# Mutating a minibinder against the eIF3A PCI domain

The target is the PCI domain of eukaryotic translation initiation factor 3 subunit A from Caenorhabditis briggsae.

Target sequence: AQEQATRVLLATLSIPEGSDLPSDLSRNLDIEEQHVANMRLLSNLLRLPIAPTKVGILKEAARIGVPEAAGQVAKDLFKLLESNFSPLRVAKDVQSVLDTITRPDHLQYVESLQAVAAVKALKQVSVIYEAISWERIRKIIPFYHDLALERLVVEASKHRIVKAQLDHRADCVRFGSSDA

Starting binder: SEEEYIKKIFRKIFRLIDDLLEKTDDKELKDILRAMRNRLERMEKNGDPEDQMDELEKIMEFLLEIRRYILSQN

Backbone model:
Amino acid sequence: AQEQATRVLLATLSIPEGSDLPSDLSRNLDIEEQHVANMRLLSNLLRLPIAPTKVGILKEAARIGVPEAAGQVAKDLFKLLESNFSPLRVAKDVQSVLDTITRPDHLQYVESLQAVAAVKALKQVSVIYEAISWERIRKIIPFYHDLALERLVVEASKHRIVKAQLDHRADCVRFGSSDA
Amino acid sequence: SEEEYIKKIFRKIFRLIDDLLEKTDDKELKDILRAMRNRLERMEKNGDPEDQMDELEKIMEFLLEIRRYILSQN
């Protein structure tokens, strides 16, 4: 019971932000098929409609007591990602919990959970600041190396999650509408 | 006028930020609120009203989340 609740919660929390079945704006065949399979499995276990949203899955999991039944790691992640408000700390705090995972069957969610936390952190940064230095954004999202961090900013902008431009001369990311 | 409407929105947001700064002792949260205030001052002076509405809406939503968080701590 606890193991199944833990897997349901980890899988649900790892669903990409801004993605709904069947409307994913970004397509990579292997990645897309993995996410679709995860959504179908969760829908069957939770008795949800054929094309649920992440919000819908989370709401139903909460209704039937999945977070209360899950192991402590999954509970902590649920709190950090869905219940608590931790401005600019969410990625760092999520990584601290992820660092405690040793079970191979839980490790499969680490990469997806990092991505979810990184998007949440970037959205917060984009609202707070006009521009942020690369040095500072590395500290806010510490588990991504420079190439991955650049990809995050570019992909989030492509999918209109944020309005962001890379400024390689000033070594920063700028947010919002340009002056011209 | 659209300009007067935008000015009213800025005034409301500045009031909300100042109110939240008084209601929290969290240093990090105060630094965030001050950074947002500084950004908004530059937006008001330099920005195009038509381009600002989406950003102001997102800022307001974030501030309302901050308010809910601060109130939940009391």

Every structure and outcome here is a computer prediction, not a laboratory measurement.

## The faces of binder helices 2 and 3

Problem: Trial 1 makes the binder mutations R39Y + R42W + D51F. Do they damage predicted binding?

Solution: They do, severely, and the model cannot place the binder reliably. On helix 2, R39 hydrogen-bonds to the backbone of target S126, V127 and Y129, and R42 forms a salt bridge with target E130. D51, on helix 3, only grazes target S177. Aromatic rings probably suit this polar patch poorly, though no mutation can be singled out. The starting design remains the running best.

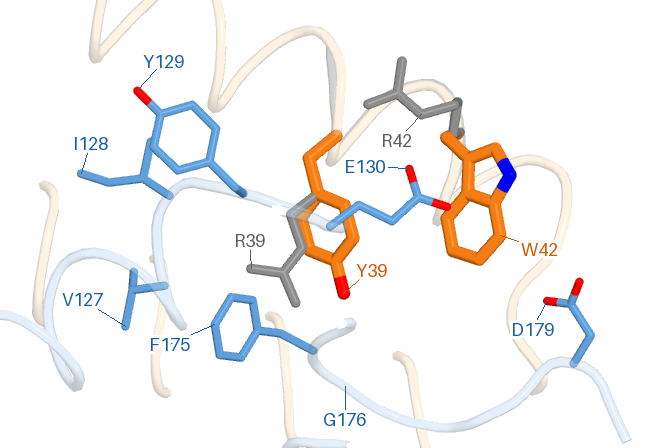
R39Y + R42W overlaid on the earlier pose near target V127, Y129 and E130, with old side chains gray, new ones orange and target residues blue. Throughout, dashed lines are the polar contacts of just the one model drawn; only those that persist from model to model count as bonds in the text.

Problem: What verdict would you give trial 2, I59V + E65I + I66K?

Solution: Very unfavourable; predicted binding plunges, and no dependable pose emerges. On the starting binder's helix 3, I59 brushes target V127, while E65 and I66 rest against target F85. A charged lysine beside that ring is a plausible culprit. The set is dropped.

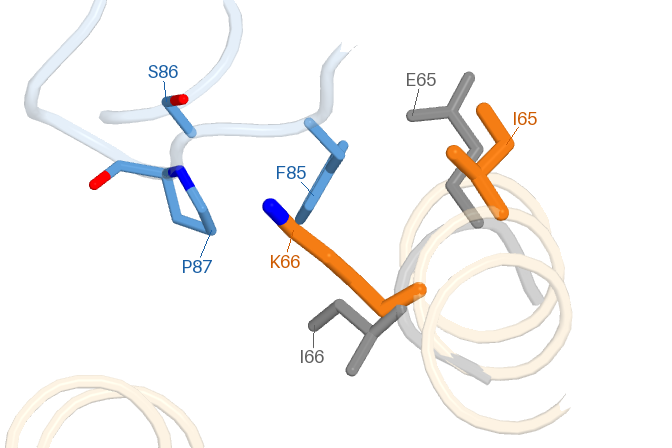
I66K + E65I superimposed on the earlier pose beside target F85, S86 and P87.

Problem: What is the predicted effect of trial 3, I32Y + A35G + E65D?

Solution: Negative, and strongly so, with the binder's placement left uncertain. Binder I32 normally nestles against target P87, L88 and I128, and A35 against target Y129. Tyrosine may crowd that site, glycine tends to loosen helices, and aspartate has less reach toward target F85. The starting design stays.

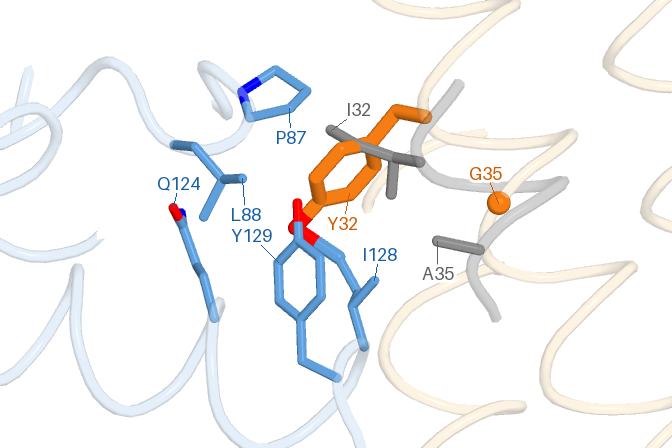
I32Y + A35G near target P87, L88, I128 and Y129.

## The binder loop after helix 2

Problem: Does G47Y, in trial 4, improve predicted binding, or is it a liability?

Solution: It improves predicted binding and becomes the running best. Neither glycine nor tyrosine makes steady contact with the target from this loop, so the contacts do not explain the gain.

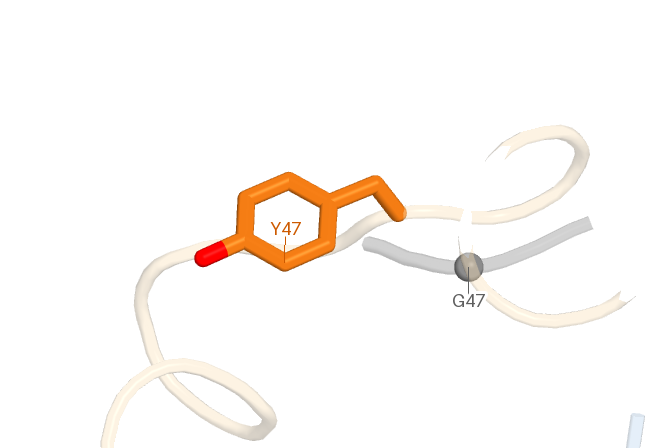
G47Y, with no target residue near enough to draw.

## Around target V127 and F85

Problem: Would you estimate that trial 5, R39K + I59Q + I66L, strengthens, weakens or preserves binding?

Solution: Strengthens, by this estimate, and all three mutations are carried forward. Binder K39 keeps the hydrogen bonds to the backbone of target S126 and Y129 but gives up the one to V127. Binder Q59 now bonds to that V127 backbone while still packing against the residue. Binder L66 and Y69 reach target P87 as well as F85, while binder E55 loses contact with target G176 and S177. Wider nonpolar coverage may help, but the credit is shared.

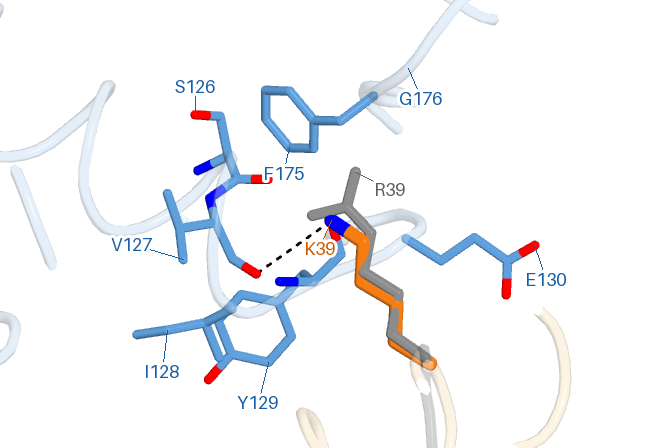
R39K beside target S126, V127, Y129 and E130.

Problem: Assess whether L66W, in trial 6, damages predicted binding.

Solution: It doesn't; predicted binding is about stable, and leucine is retained. Tryptophan covers the same target F85 and P87. Binder L29 and F62 gain contact with P87, while binder Y69 trades it for a hydrogen bond to target N84. The site seems to accept extra bulk without rewarding it.

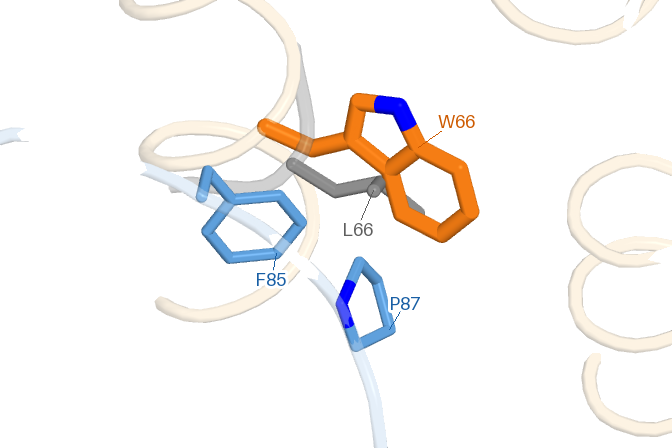
L66W against target F85 and P87, with the old binder overlaid on the new pose.

## The rim near target R89, E130 and S177

Problem: How would you judge trial 7, E28A + A35I + R42N?

Solution: Very unfavourable; predicted binding falls steeply, with no trustworthy pose. The mutations remove the charges that pair binder E28 with target R89 and binder R42 with target E130. They also put a branched side chain where alanine meets target Y129. Lost attraction or crowding could be responsible, and the set is discarded.

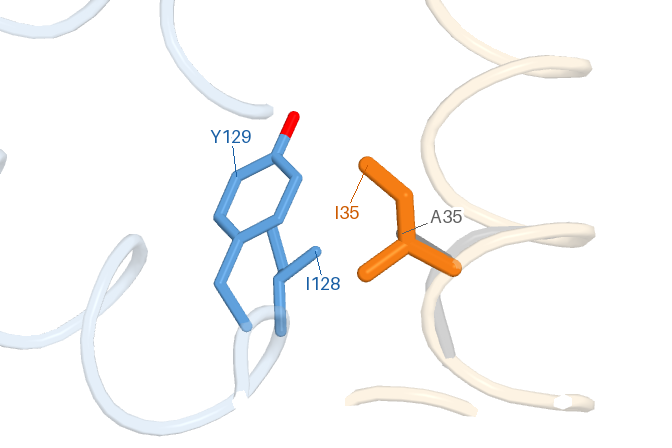
A35I laid onto the earlier pose near target I128 and Y129.

Problem: What verdict describes the predicted effect of trial 8, E2L + R42F + D51E?

Solution: Neutral, so the running best is unchanged. Binder position 2, on helix 1, has no steady target contact either way. Binder F42 packs against target E130 without the salt bridge, while the longer E51 hydrogen-bonds to target S177. A loss and a gain may cancel, or neither may matter much.

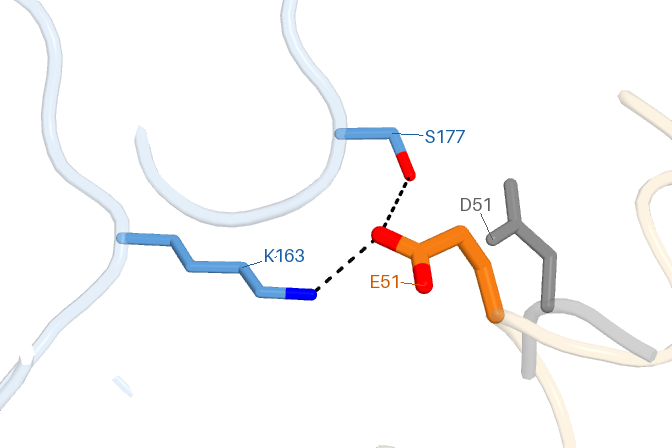
D51E near target K163 and S177.

Problem: Is trial 9, D51E + E55I + E65L, an improvement or a liability for predicted binding?

Solution: An improvement in the model, and it becomes the running best. Binder E51 again bonds to target S177. Binder I55 packs against target V127, which glutamate only skimmed, and L65 keeps the contact with target F85. Nonpolar side chains plausibly suit these nonpolar partners, although no mutation is tested alone.

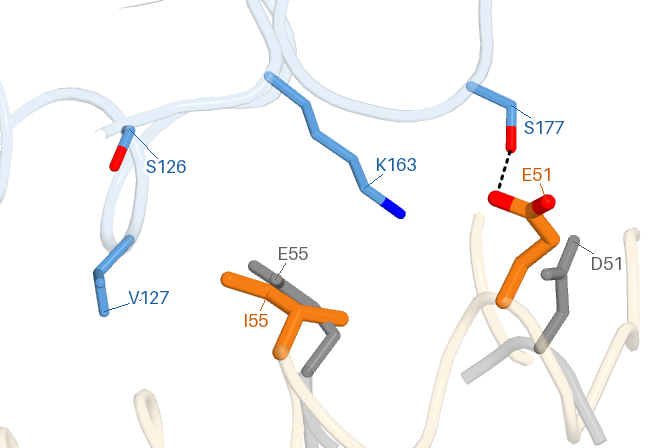
D51E + E55I near target S126, V127, K163 and S177.

## Along the central contact strip

Problem: By your best estimate, does Q59Y, in trial 10, strengthen, weaken or preserve binding?

Solution: It weakens binding, by this estimate, so glutamine stays. In the running best, binder Q59 packs against target V127 and no longer shows its hydrogen bond. Tyrosine both packs there and bonds to the backbone, but binder I55 loses its contact with V127. The ring may be displacing a useful neighbour.

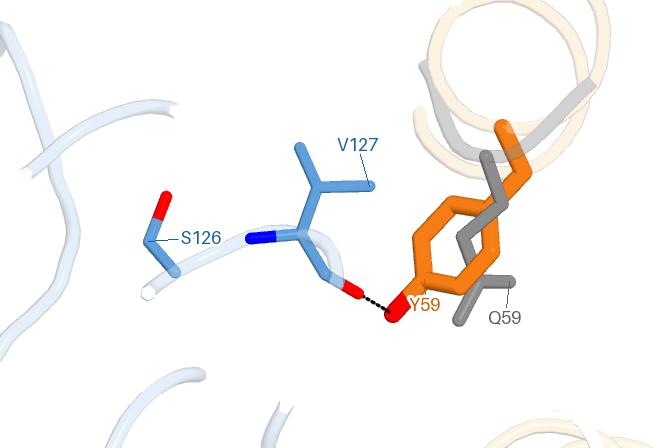
Q59Y beside target S126 and V127.

Problem: Assess whether trial 11, A35K + E51Q + F62R, harms predicted binding.

Solution: It does, badly; the model finds no convincing complex, and the set is dropped. In the running best, binder F62 sits among target F85, Q124, V127 and I128, a largely nonpolar site where burying arginine is probably costly. Lysine may also crowd target Y129, and glutamine alters the partner of target S177.

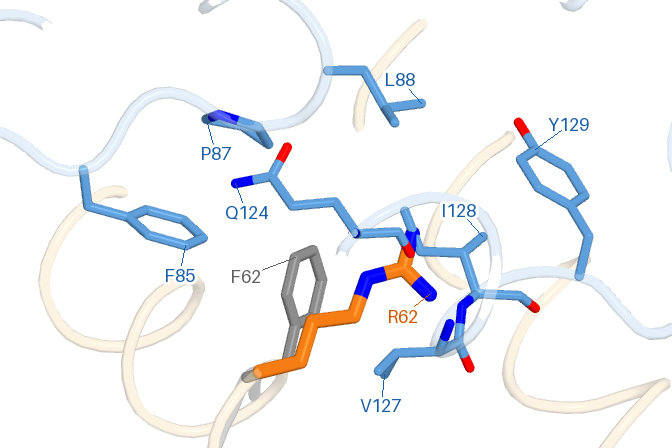
F62R overlaid on the earlier pose among target F85, Q124, V127 and I128.

Problem: What is your verdict on trial 12, I32K + A35T + L65H?

Solution: Very unfavourable; predicted binding drops sharply and the binder adopts a different pose. Binder position 32 leaves target L88 and I128, position 35 leaves Y129, and position 65 leaves F85. None of the new side chains finds a steady partner. Added polarity probably disrupts the packing, and nothing is carried forward.

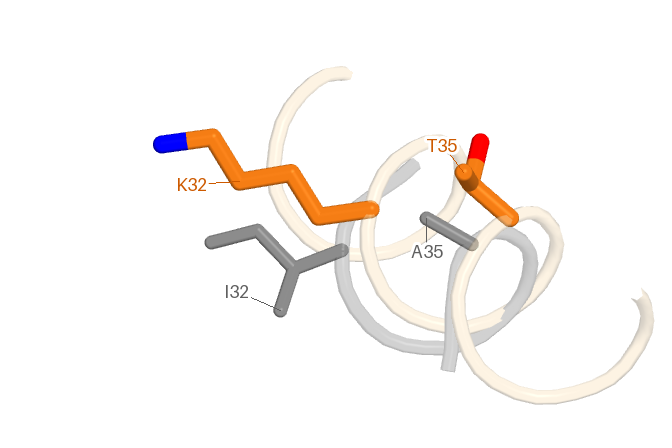
I32K + A35T with the old binder laid onto the new pose and no target residue close enough to draw.

Problem: How does K58Y, in trial 13, affect predicted binding?

Solution: Negatively, so lysine is kept. On helix 3, binder K58 only brushes target V127, whereas tyrosine packs against target K123. The contacts do not explain the decline, but a new contact is evidently no guarantee of a better prediction.

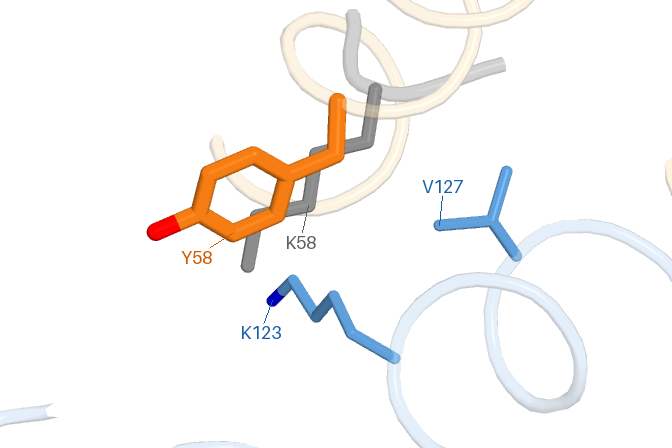
K58Y near target K123 and V127.

Problem: Does trial 14, K39P + K58E + F62Y, help predicted binding or hinder it?

Solution: It is a major liability in the model, leaving no reliable pose. Proline is likely to distort binder helix 2, and it cannot replace lysine's hydrogen bonds to the target backbone. Y62 brings a hydroxyl to the nonpolar site by target F85 and I128, and E58 reverses a peripheral charge. Their shares are unknown, and all are rejected.

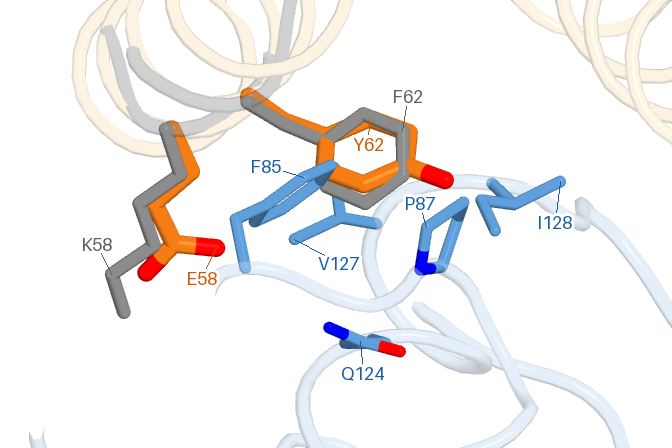
F62Y + K58E superimposed on the earlier pose near target F85, Q124, V127 and I128.

Problem: Do you expect trial 15, R15K + R42F + L65N, to strengthen, weaken or preserve binding?

Solution: It roughly preserves predicted binding, and the running best stands. Binder position 15, on helix 1, has no steady target contact. Binder F42 again packs against target E130, and N65 still meets target F85. Binder M36 gains a backbone hydrogen bond with target I128, and K39 gains packing against target V127. Neither the salt bridge at 42 nor leucine at 65 appears essential.

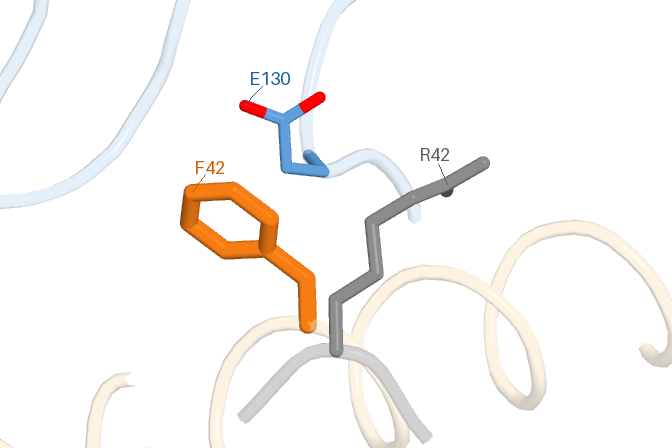
R42F beside target E130.

Problem: Assess whether Y69L, in trial 16, damages predicted binding.

Solution: It does, heavily; this mutation alone leaves the model unsure of the pose, so tyrosine stays. Binder Y69, on helix 3, lies against target F85 and P87. Its broad ring probably covers them in a way that leucine cannot.

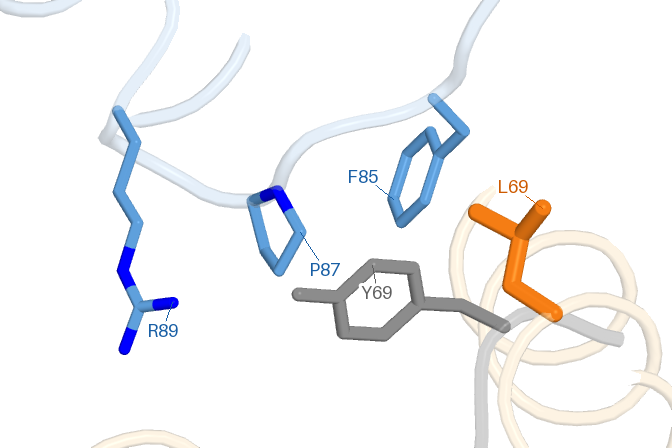
Y69L overlaid on the earlier pose near target F85, P87 and R89.

## The whole interface

The overall best comes from trial 9 and carries R39K + G47Y + D51E + E55I + I59Q + E65L + I66L. It is predicted to bind far better than the starting design, with a confidently modelled interface.

Final binder: SEEEYIKKIFRKIFRLIDDLLEKTDDKELKDILRAMRNKLERMEKNYDPEEQMDILEKQMEFLLLLRRYILSQN

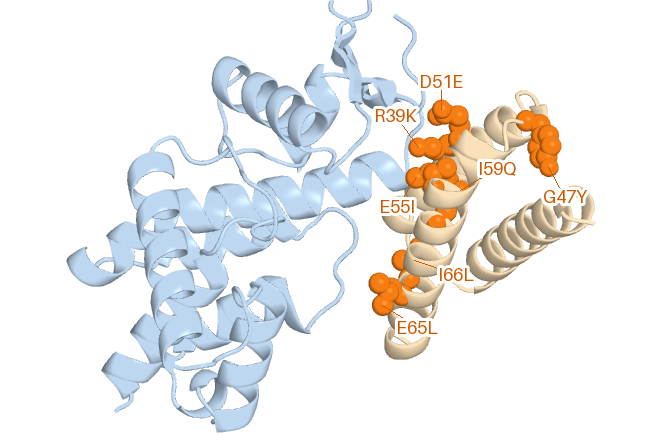
The final complex, with the target pale blue, the binder pale orange and side chains that differ from the start as orange spheres.

The predictions favor a largely nonpolar binder face over target F85, P87, L88, V127 and I128. Binder Y69 has the clearest individual support. Trials with several mutations suggest keeping I32, F62 and a small A35, and L29 and M36 add packing that is untested. Position 66 takes leucine or tryptophan, I55 suits target V127, and position 65 tolerates asparagine as well as leucine.

Around this core, the predictions favor lysine at binder position 39 to bond with the target backbone, and glutamine over tyrosine at 59. The best design also pairs binder E28 with target R89, E51 with S177 and R42 with E130, although phenylalanine can serve at 42. Loop residue Y47 helps for reasons the contacts do not reveal.

The predictions disfavor leucine at binder position 69 and tyrosine at 58 or 59. With less certainty, since these changes come in groups, they argue against positive charges at 32, 62 or 66, tyrosine at 32 or 62, replacing A35, and proline at 39.